# Substitutions in a nanobody directed at a sulfurtransferase

The target is a sulfurtransferase, with the sequence: MSKSITIEGREIPLDKEGYLRNLDDWSPAVAEYMATSEDIDLTEAHWEVLRLLQDFYRQFELSPAMRPLVKYVGQQLGADKGRSIYLMQLFPPSPARVASKIAGLPKPTNCL

The starting nanobody, numbered sequentially rather than by an antibody scheme, is: QVQLVESGGGLVQPGGSLRLSCAASGFSINYYGMAWFRQAPGKEREGVSWLGYSGSTATYVDSVKDRFTISRHNANNTVYLQMNMLKPEDTAIYYCAATKYLWFAKDESEYNYWGQGTQVTVSS

The two are predicted to dock like this:
């Protein structure tokens, strides 16, 4: 069963797990759709983490697993936010997977 | 339909001022990075000013610092470039651009949406 969504008058294809097939289709409106499908209301705290995920992907061409994500958030936003509990509050139940999906990035390798 | 439309260009004497406007339609500029680029005759297009999606983070190429001010007005979905103390070397076509990605991009290849440009000519 092929899956797509309509965002801002455009039909955007998704893979069978609901991930974007092409980052070029991503926009902030797509992020809102993805967040709603995960029962998440995006706040400024969410958006700053999503930016870091896209920054990470831009540099390394991969989606970070949980441990690298926690480390990167701590480096960029400070130790109080570089904690797995903080990220779990923002992106339950699997922060690396959920945040990558909302950021339009591929599923993290070795996501638990 | 996503569109950026520049206005406010024209002919001005050295030392004069102009304010460029960039009206966006088909998307909200709130979470987009916005920038102004320019291209002088016979030269490559260059970045002039960049404004992060936070709206308060502004960066300028050194040649326009203290003379140009970028700002955004989210309520009317418009970005402005106030250009003061204009010089002949500021003569160029000025383009408004937007990136849909969240990172702060300076290179033109990272910008997804572009206006058609508005001509600024500074001549005595």
């Amino acid at each position: 069963m092929s899956k797509s969504i309509t965002i801002e008058g455009r039909e955007i294809p998704l893979d069978k797990e609901g991930y974007l097939r092409n980052l070029d289709d991503w926009s902030p409106a797509v992020a809102e759709y993805m967040a709603t499908s995960e029962d998440i209301d995006l706040t400024e705290a969410h958006w700053e983490v999503l930016r870091l995920l896209q920054d990470f992907y831009r540099q390394f061409e991969l989606s970070p697993a949980m441990r690298p994500l926690v480390k990167y958030v701590g480096q960029q936003l400070g130790a109080d936010k570089g904690r797995s509990i903080y990220l779990m509050q923002l992106f339950p139940p699997s922060p690396a997977r959920v945040a990558s999906k909302i950021a339009g990035l591929p599923k993290p390798t070795n996501c638990l | 339909q996503v569109q950026l439309v520049e206005s406010g260009g024209g002919l001005v004497q050295p030392g004069g001022s102009l304010r460029l406007s960039c009206a966006a339609s088909g998307f909200s500029i709130n979470y987009y990075g916005m920038a102004w680029f320019r291209q002088a005759p016979g030269k490559e297009r260059e970045g002039v000013s960049w404004l992060g999606y936070s709206g308060s983070t502004a960066t300028y190429v050194d040649s326009v610092k203290d003379r140009f001010t970028i700002s955004r007005h989210n309520a009317n979905n418009t970005v402005y470039l106030q250009m003061n103390m204009l010089k002949p070397e500021d003569t160029a076509i000025y383009y408004c651009a937007a990136t849909k990605y969240l990172w702060f991009a300076k290179d033109e290849s990272e910008y997804n949406y572009w206006g058609q440009g508005t001509q600024v000519t500074v001549s005595s």

All structures and binding effects described here are computed, not measured.

## 1. Y31L+Y32E

In silico, Y31L+Y32E should lower affinity for the target. In the starting design, which is the first baseline, CDR1 residues Tyr31 and Tyr32 both rest against target Pro28, and Tyr31 also contacts target Trp47 and hydrogen-bonds to target Glu44. The candidate cannot be placed reliably on the target. Removing both rings while adding a charge beside a nonpolar patch is a plausible cause.

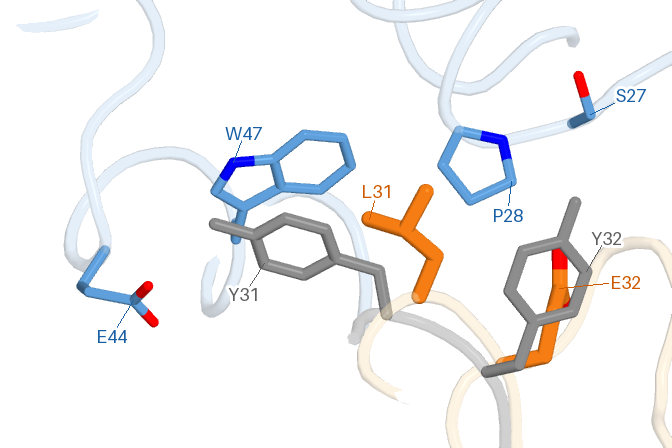
Y31L+Y32E overlaid on the baseline pose near target Pro28, Glu44 and Trp47, with old side chains gray, new ones orange and target residues blue. Here and below, any dashes link polar atoms that lie close in one sampled model; the text counts only contacts that most of the models share.

## 2. Y31R+Y101N

In the Y31R+Y101N variant, predicted recognition of the target is poorer. The binder gives up both the Tyr31 ring and CDR3 residue Tyr101, which hydrogen-bonds to target Asp24. No dependable binding mode emerges, and either substitution could be responsible.

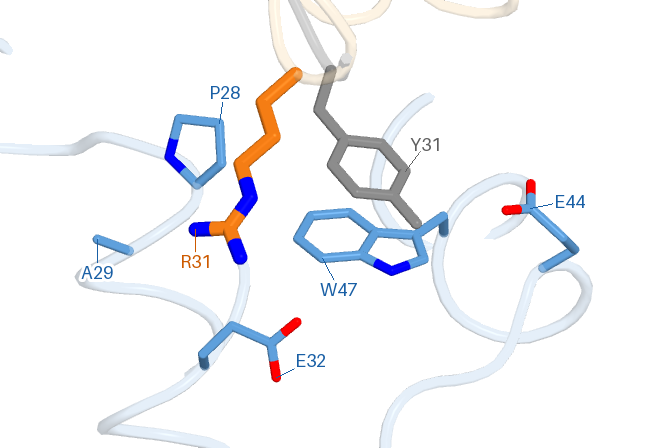
Y31R overlaid on the baseline pose near target Pro28, Glu32, Glu44 and Trp47.

## 3. Y101W

The complex between the target and the Y101W variant is predicted to be far tighter than that of the baseline. Binder Tyr101 offers a hydrogen bond to target Asp24, whereas Trp101 lies against both Asp24 and Trp26 of the target. The larger indole probably buries enough surface to outweigh the lost bond. Y101W is carried forward into the baseline.

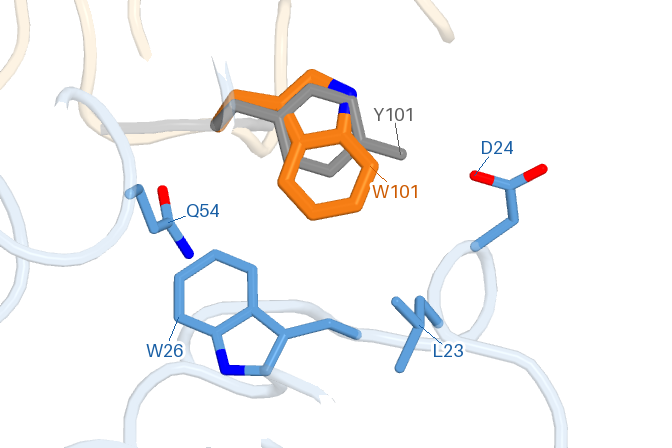
Y101W beside target Leu23, Asp24, Trp26 and Gln54.

## 4. Y31L+Y32M

With Y31L+Y32M in place, the binder is expected to underperform the baseline. Its Leu31 still meets target Pro28 and Trp47 but loses the tyrosine's packing and hydrogen bond with target Glu44. Binder Met32 only grazes the proline on which Tyr32 rests. Thinner coverage of this patch may explain the loss, although the two effects cannot be separated.

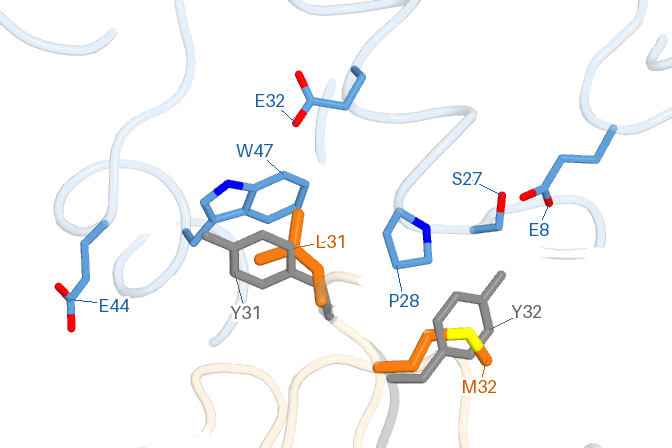
Y31L+Y32M near target Pro28, Glu44 and Trp47.

## 5. S54I+L102A

As a result of S54I+L102A, computed affinity decreases sharply. In the baseline, binder Leu102 sits among target Trp26, Trp47, Leu50, Arg51 and Gln54, with its backbone hydrogen-bonded to that glutamine. CDR2 residue Ser54 merely brushes target Glu44. The candidate's placement is uncertain, but L102A is the likelier cause, since alanine would leave a largely hydrophobic pocket unfilled.

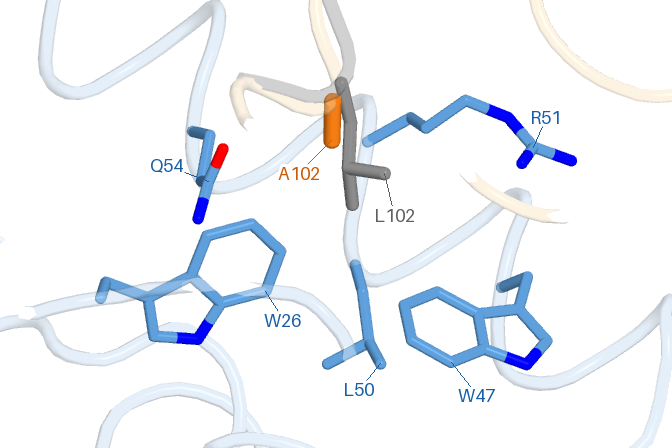
L102A among target Trp26, Trp47, Leu50, Arg51 and Gln54.

## 6. I29L+W101G

I29L+W101G gives a much worse predicted binder. Binder Ile29 has no consistent contact with the target, while glycine at position 101 removes the indole that covers target Asp24 and Trp26. No reliable complex is obtained. The missing ring, perhaps together with a more flexible CDR3, offers the simplest explanation, though I29L may contribute.

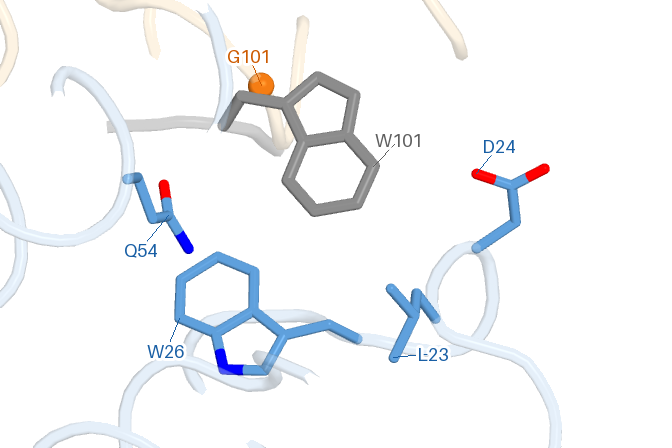
W101G superimposed on the baseline pose near target Asp24 and Trp26.

## 7. Y32K+Y53E

In silico, Y32K+Y53E should lower affinity substantially. In the baseline, binder Tyr32 contacts target Pro28, and CDR2 residue Tyr53 lies against target Trp47 and Arg51. Glutamate could in principle pair with that arginine, but the candidate has no well-defined pose. Charged side chains appear to be poor replacements for one or both rings.

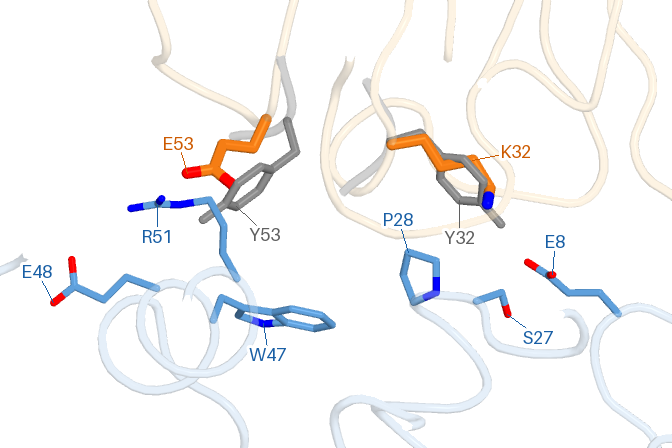
Y32K+Y53E superimposed on the baseline pose near target Pro28, Trp47, Glu48 and Arg51.

## 8. Y31E+Y32H

In the Y31E+Y32H variant, modelled recognition of the target is far poorer. Both binder tyrosines over target Pro28 are replaced, and the new contacts cannot be established. Binder Glu31 would put a negative charge near target Glu44, so repulsion may compound the loss of aromatic packing.

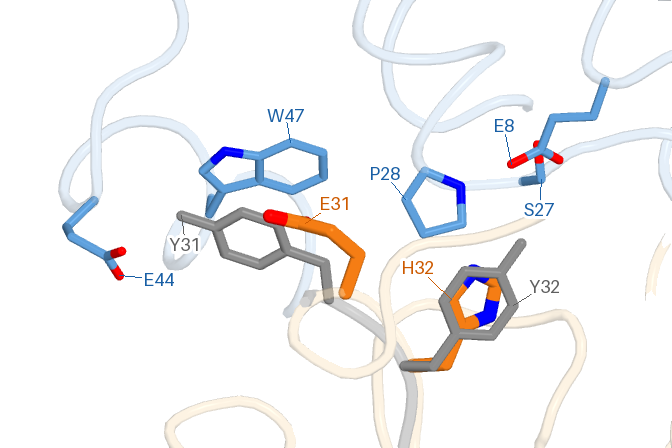
Y31E+Y32H overlaid on the baseline pose near target Pro28, Glu44 and Trp47.

## 9. G26T+Y32F

The G26T+Y32F variant is predicted to bind the target much less tightly than the baseline does. Binder Phe32 keeps the tyrosine's contact with target Pro28, and binder Thr26 loses only the glycine's marginal approach to target Glu8. These contacts do not explain so large a loss. Glycine may permit a CDR1 backbone shape that threonine resists, but G26T is not tested alone.

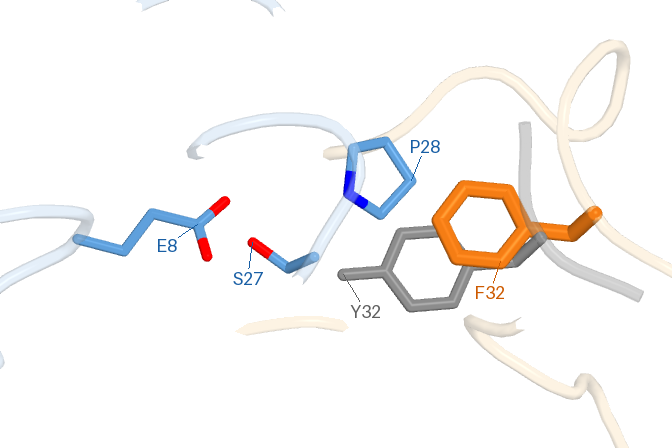
Y32F near target Glu8, Ser27 and Pro28.

## 10. S28T+M34L

With S28T+M34L in place, the binder is expected to outperform the baseline. Where its Ser28 hardly reaches target Glu8, Thr28 forms a backbone hydrogen bond to it. Neither methionine nor leucine at binder position 34 makes a stable target contact. Because the new bond uses the backbone, either substitution might act by adjusting the position of CDR1. Both join Y101W in the baseline.

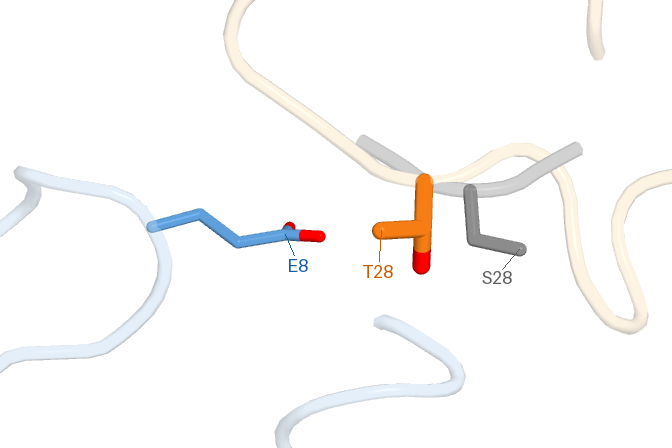
S28T beside target Glu8.

## 11. Y32M+G52D

As a result of Y32M+G52D, predicted affinity increases. Binder Met32 takes over the tyrosine's contact with target Pro28, and binder Asp52, like the glycine before it, has no lasting contact with the target. Meanwhile, the hydrogen bond from binder Tyr31 to target Glu44 disappears. The contacts leave the gain unexplained, but suggest that neither this bond nor a ring at position 32 is essential. Both substitutions are carried forward.

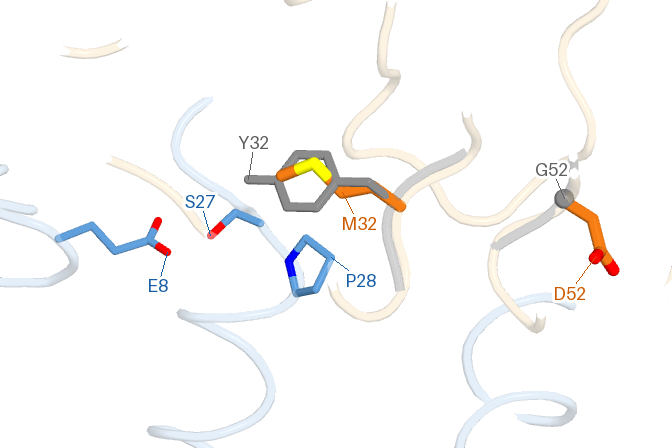
Y32M+G52D with target Glu8, Ser27 and Pro28.

## 12. Y53F+W101Y

Y53F+W101Y yields a far worse binder in the calculations. Binder Phe53 stays against target Trp47 and Arg51 but lacks the hydroxyl through which Tyr53 now bonds to the backbone of target Glu48. Binder Tyr101 trades the packing on target Asp24 and Trp26 for its original hydrogen bond to Asp24. Given candidate 3, this reversion probably accounts for much of the loss, leaving the cost of Y53F unknown.

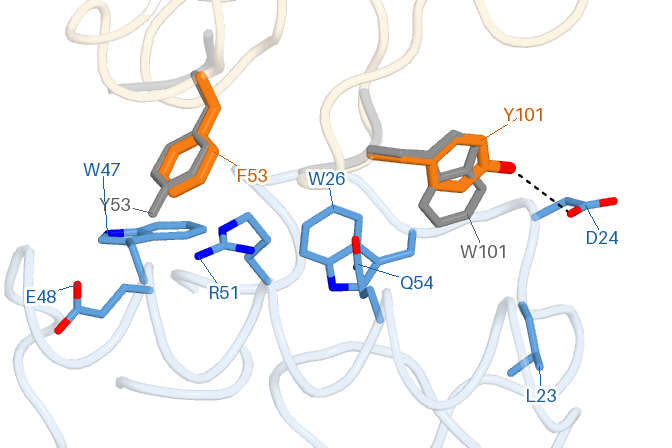
Y53F+W101Y near target Asp24, Trp26, Trp47, Glu48 and Arg51.

## 13. Y31D

In silico, Y31D should greatly lower affinity for the target. Binder Asp31 still touches target Pro28 and Trp47, as the tyrosine does, but its carboxylate lies close to target Glu32. This single substitution ties the loss to position 31, where charge repulsion and a smaller nonpolar surface are both likely to matter.

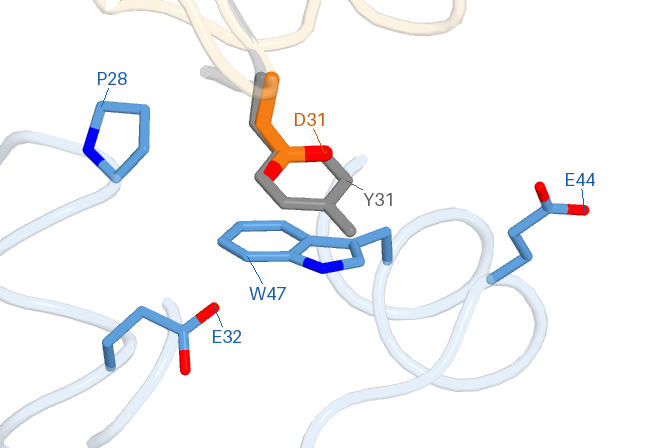
Y31D near target Pro28, Glu32, Glu44 and Trp47.

## 14. L102I

In the L102I variant, predicted recognition of the target is much poorer. Binder Ile102 retains the leucine's contacts with target Trp26, Trp47, Leu50, Arg51 and Gln54, including the backbone hydrogen bond. Binder Lys100 even gains packing against target Asp24. The contacts therefore do not account for the result. Isoleucine branches closer to the backbone than leucine and may fit the same pocket less well.

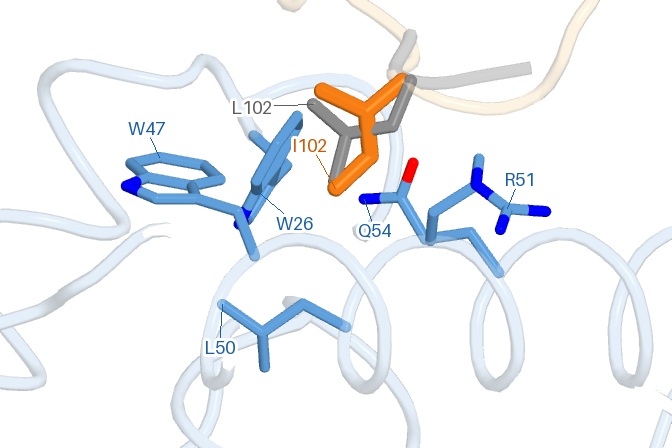
L102I among target Trp26, Trp47, Leu50, Arg51 and Gln54.

## 15. E110R

The complex between the target and the E110R variant is computed to be about as tight as that of the baseline. CDR3 residue Glu110 forms a salt bridge with target Arg58, whereas Arg110 has no persistent target contact. The bridge seems to add little, as is common when water competes for an ion pair. The baseline keeps Glu110.

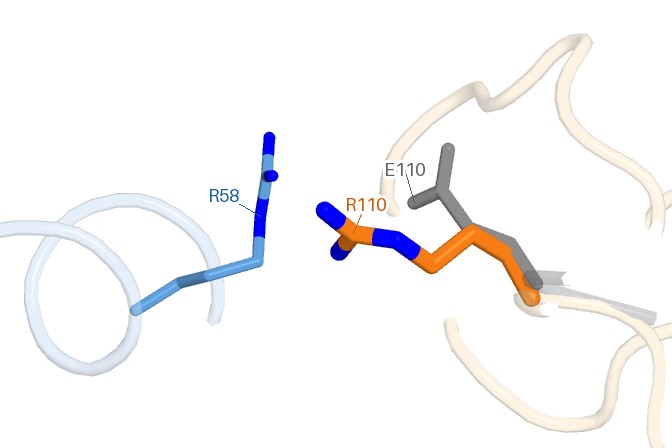
E110R beside target Arg58.

## 16. Y31I+M32V

With Y31I+M32V in place, the binder is expected to underperform the baseline by a wide margin. Its Ile31 maintains contact with target Pro28 and Trp47, but Val32 loses the methionine's hold on that proline. The backbone bond from binder Thr28 to target Glu8 is also lost, suggesting that adjacent β-branched residues may shift CDR1 as well as shorten its reach.

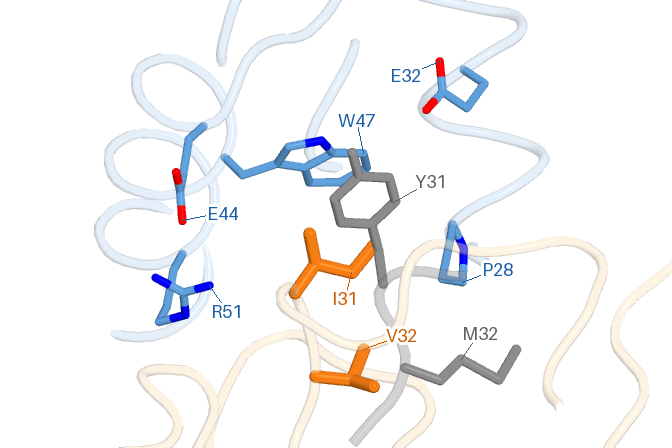
Y31I+M32V near target Pro28, Glu32, Glu44 and Trp47.

## 17. G26T+L102F

As a result of G26T+L102F, modelled affinity decreases steeply. Binder Gly26 only skims target Glu8, while binder Leu102 fills the pocket beside target Trp26 and Trp47. The candidate yields no trustworthy pose. Phenylalanine may be too bulky for the pocket, but G26T also accompanies the large loss in candidate 9 and could share responsibility.

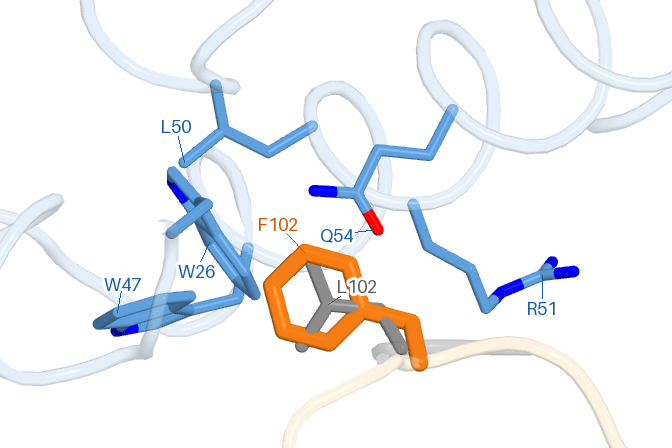
L102F among target Trp26, Trp47, Leu50, Arg51 and Gln54.

## 18. F27W+L102F

F27W+L102F makes a much weaker predicted binder. Binder Phe27 has only a glancing contact with target Glu8, in contrast to the extensive packing of binder Leu102, and the candidate again cannot be positioned with confidence. A second large loss with L102F supports the idea of an overcrowded pocket, although F27W could itself disturb CDR1.

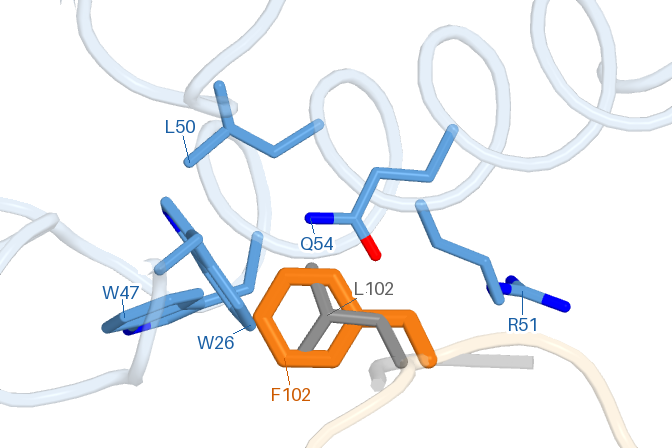
L102F in this candidate, with target Trp26, Trp47, Leu50, Arg51 and Gln54.

## The final design and what the predictions favor

The best design is candidate 11, which carries S28T+Y32M+M34L+G52D+Y101W. Its interface is modelled with confidence, and it is predicted to bind far better than the starting nanobody.

Its sequence is: QVQLVESGGGLVQPGGSLRLSCAASGFTINYMGLAWFRQAPGKEREGVSWLDYSGSTATYVDSVKDRFTISRHNANNTVYLQMNMLKPEDTAIYYCAATKWLWFAKDESEYNYWGQGTQVTVSS

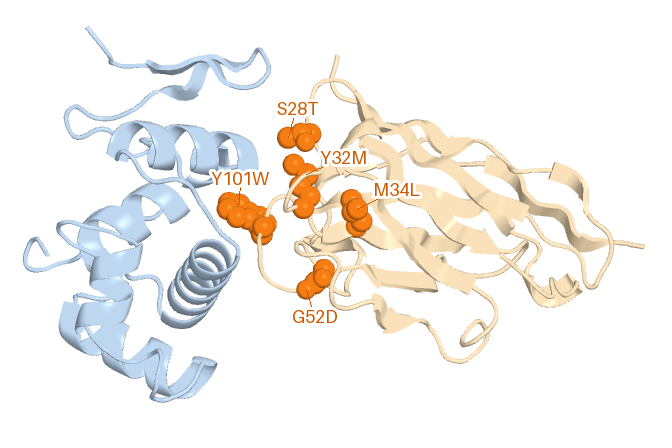
The final complex, with the target pale blue, the binder pale orange and side chains that differ from the start shown as orange spheres.

The predictions favor a binder that packs closely around target Trp26, Pro28 and Trp47. In CDR3, this means a broad tryptophan ring at position 101, the one gain traced to a single substitution, and leucine at 102, where even isoleucine is costly. Binder Lys100 pairs with target Asp24, and binder Trp103 lies against target Gln54 and Arg58, though neither is varied. The salt bridge from binder Glu110 appears dispensable.

In CDR1 and CDR2, the favored designs keep tyrosines at 31 and 53 against target Trp47, and tyrosine or methionine at 32 to reach target Pro28. Binder Thr28 with Leu34, and Met32 with Asp52, are supported only as pairs. The predictions argue against an acidic residue at binder position 31, a smaller side chain at 101 and a change of size or branching at 102. Less certainly, since the evidence comes from paired substitutions, they also disfavor charges at 32 and 53, β-branched residues at 31 and 32, and threonine in place of binder Gly26.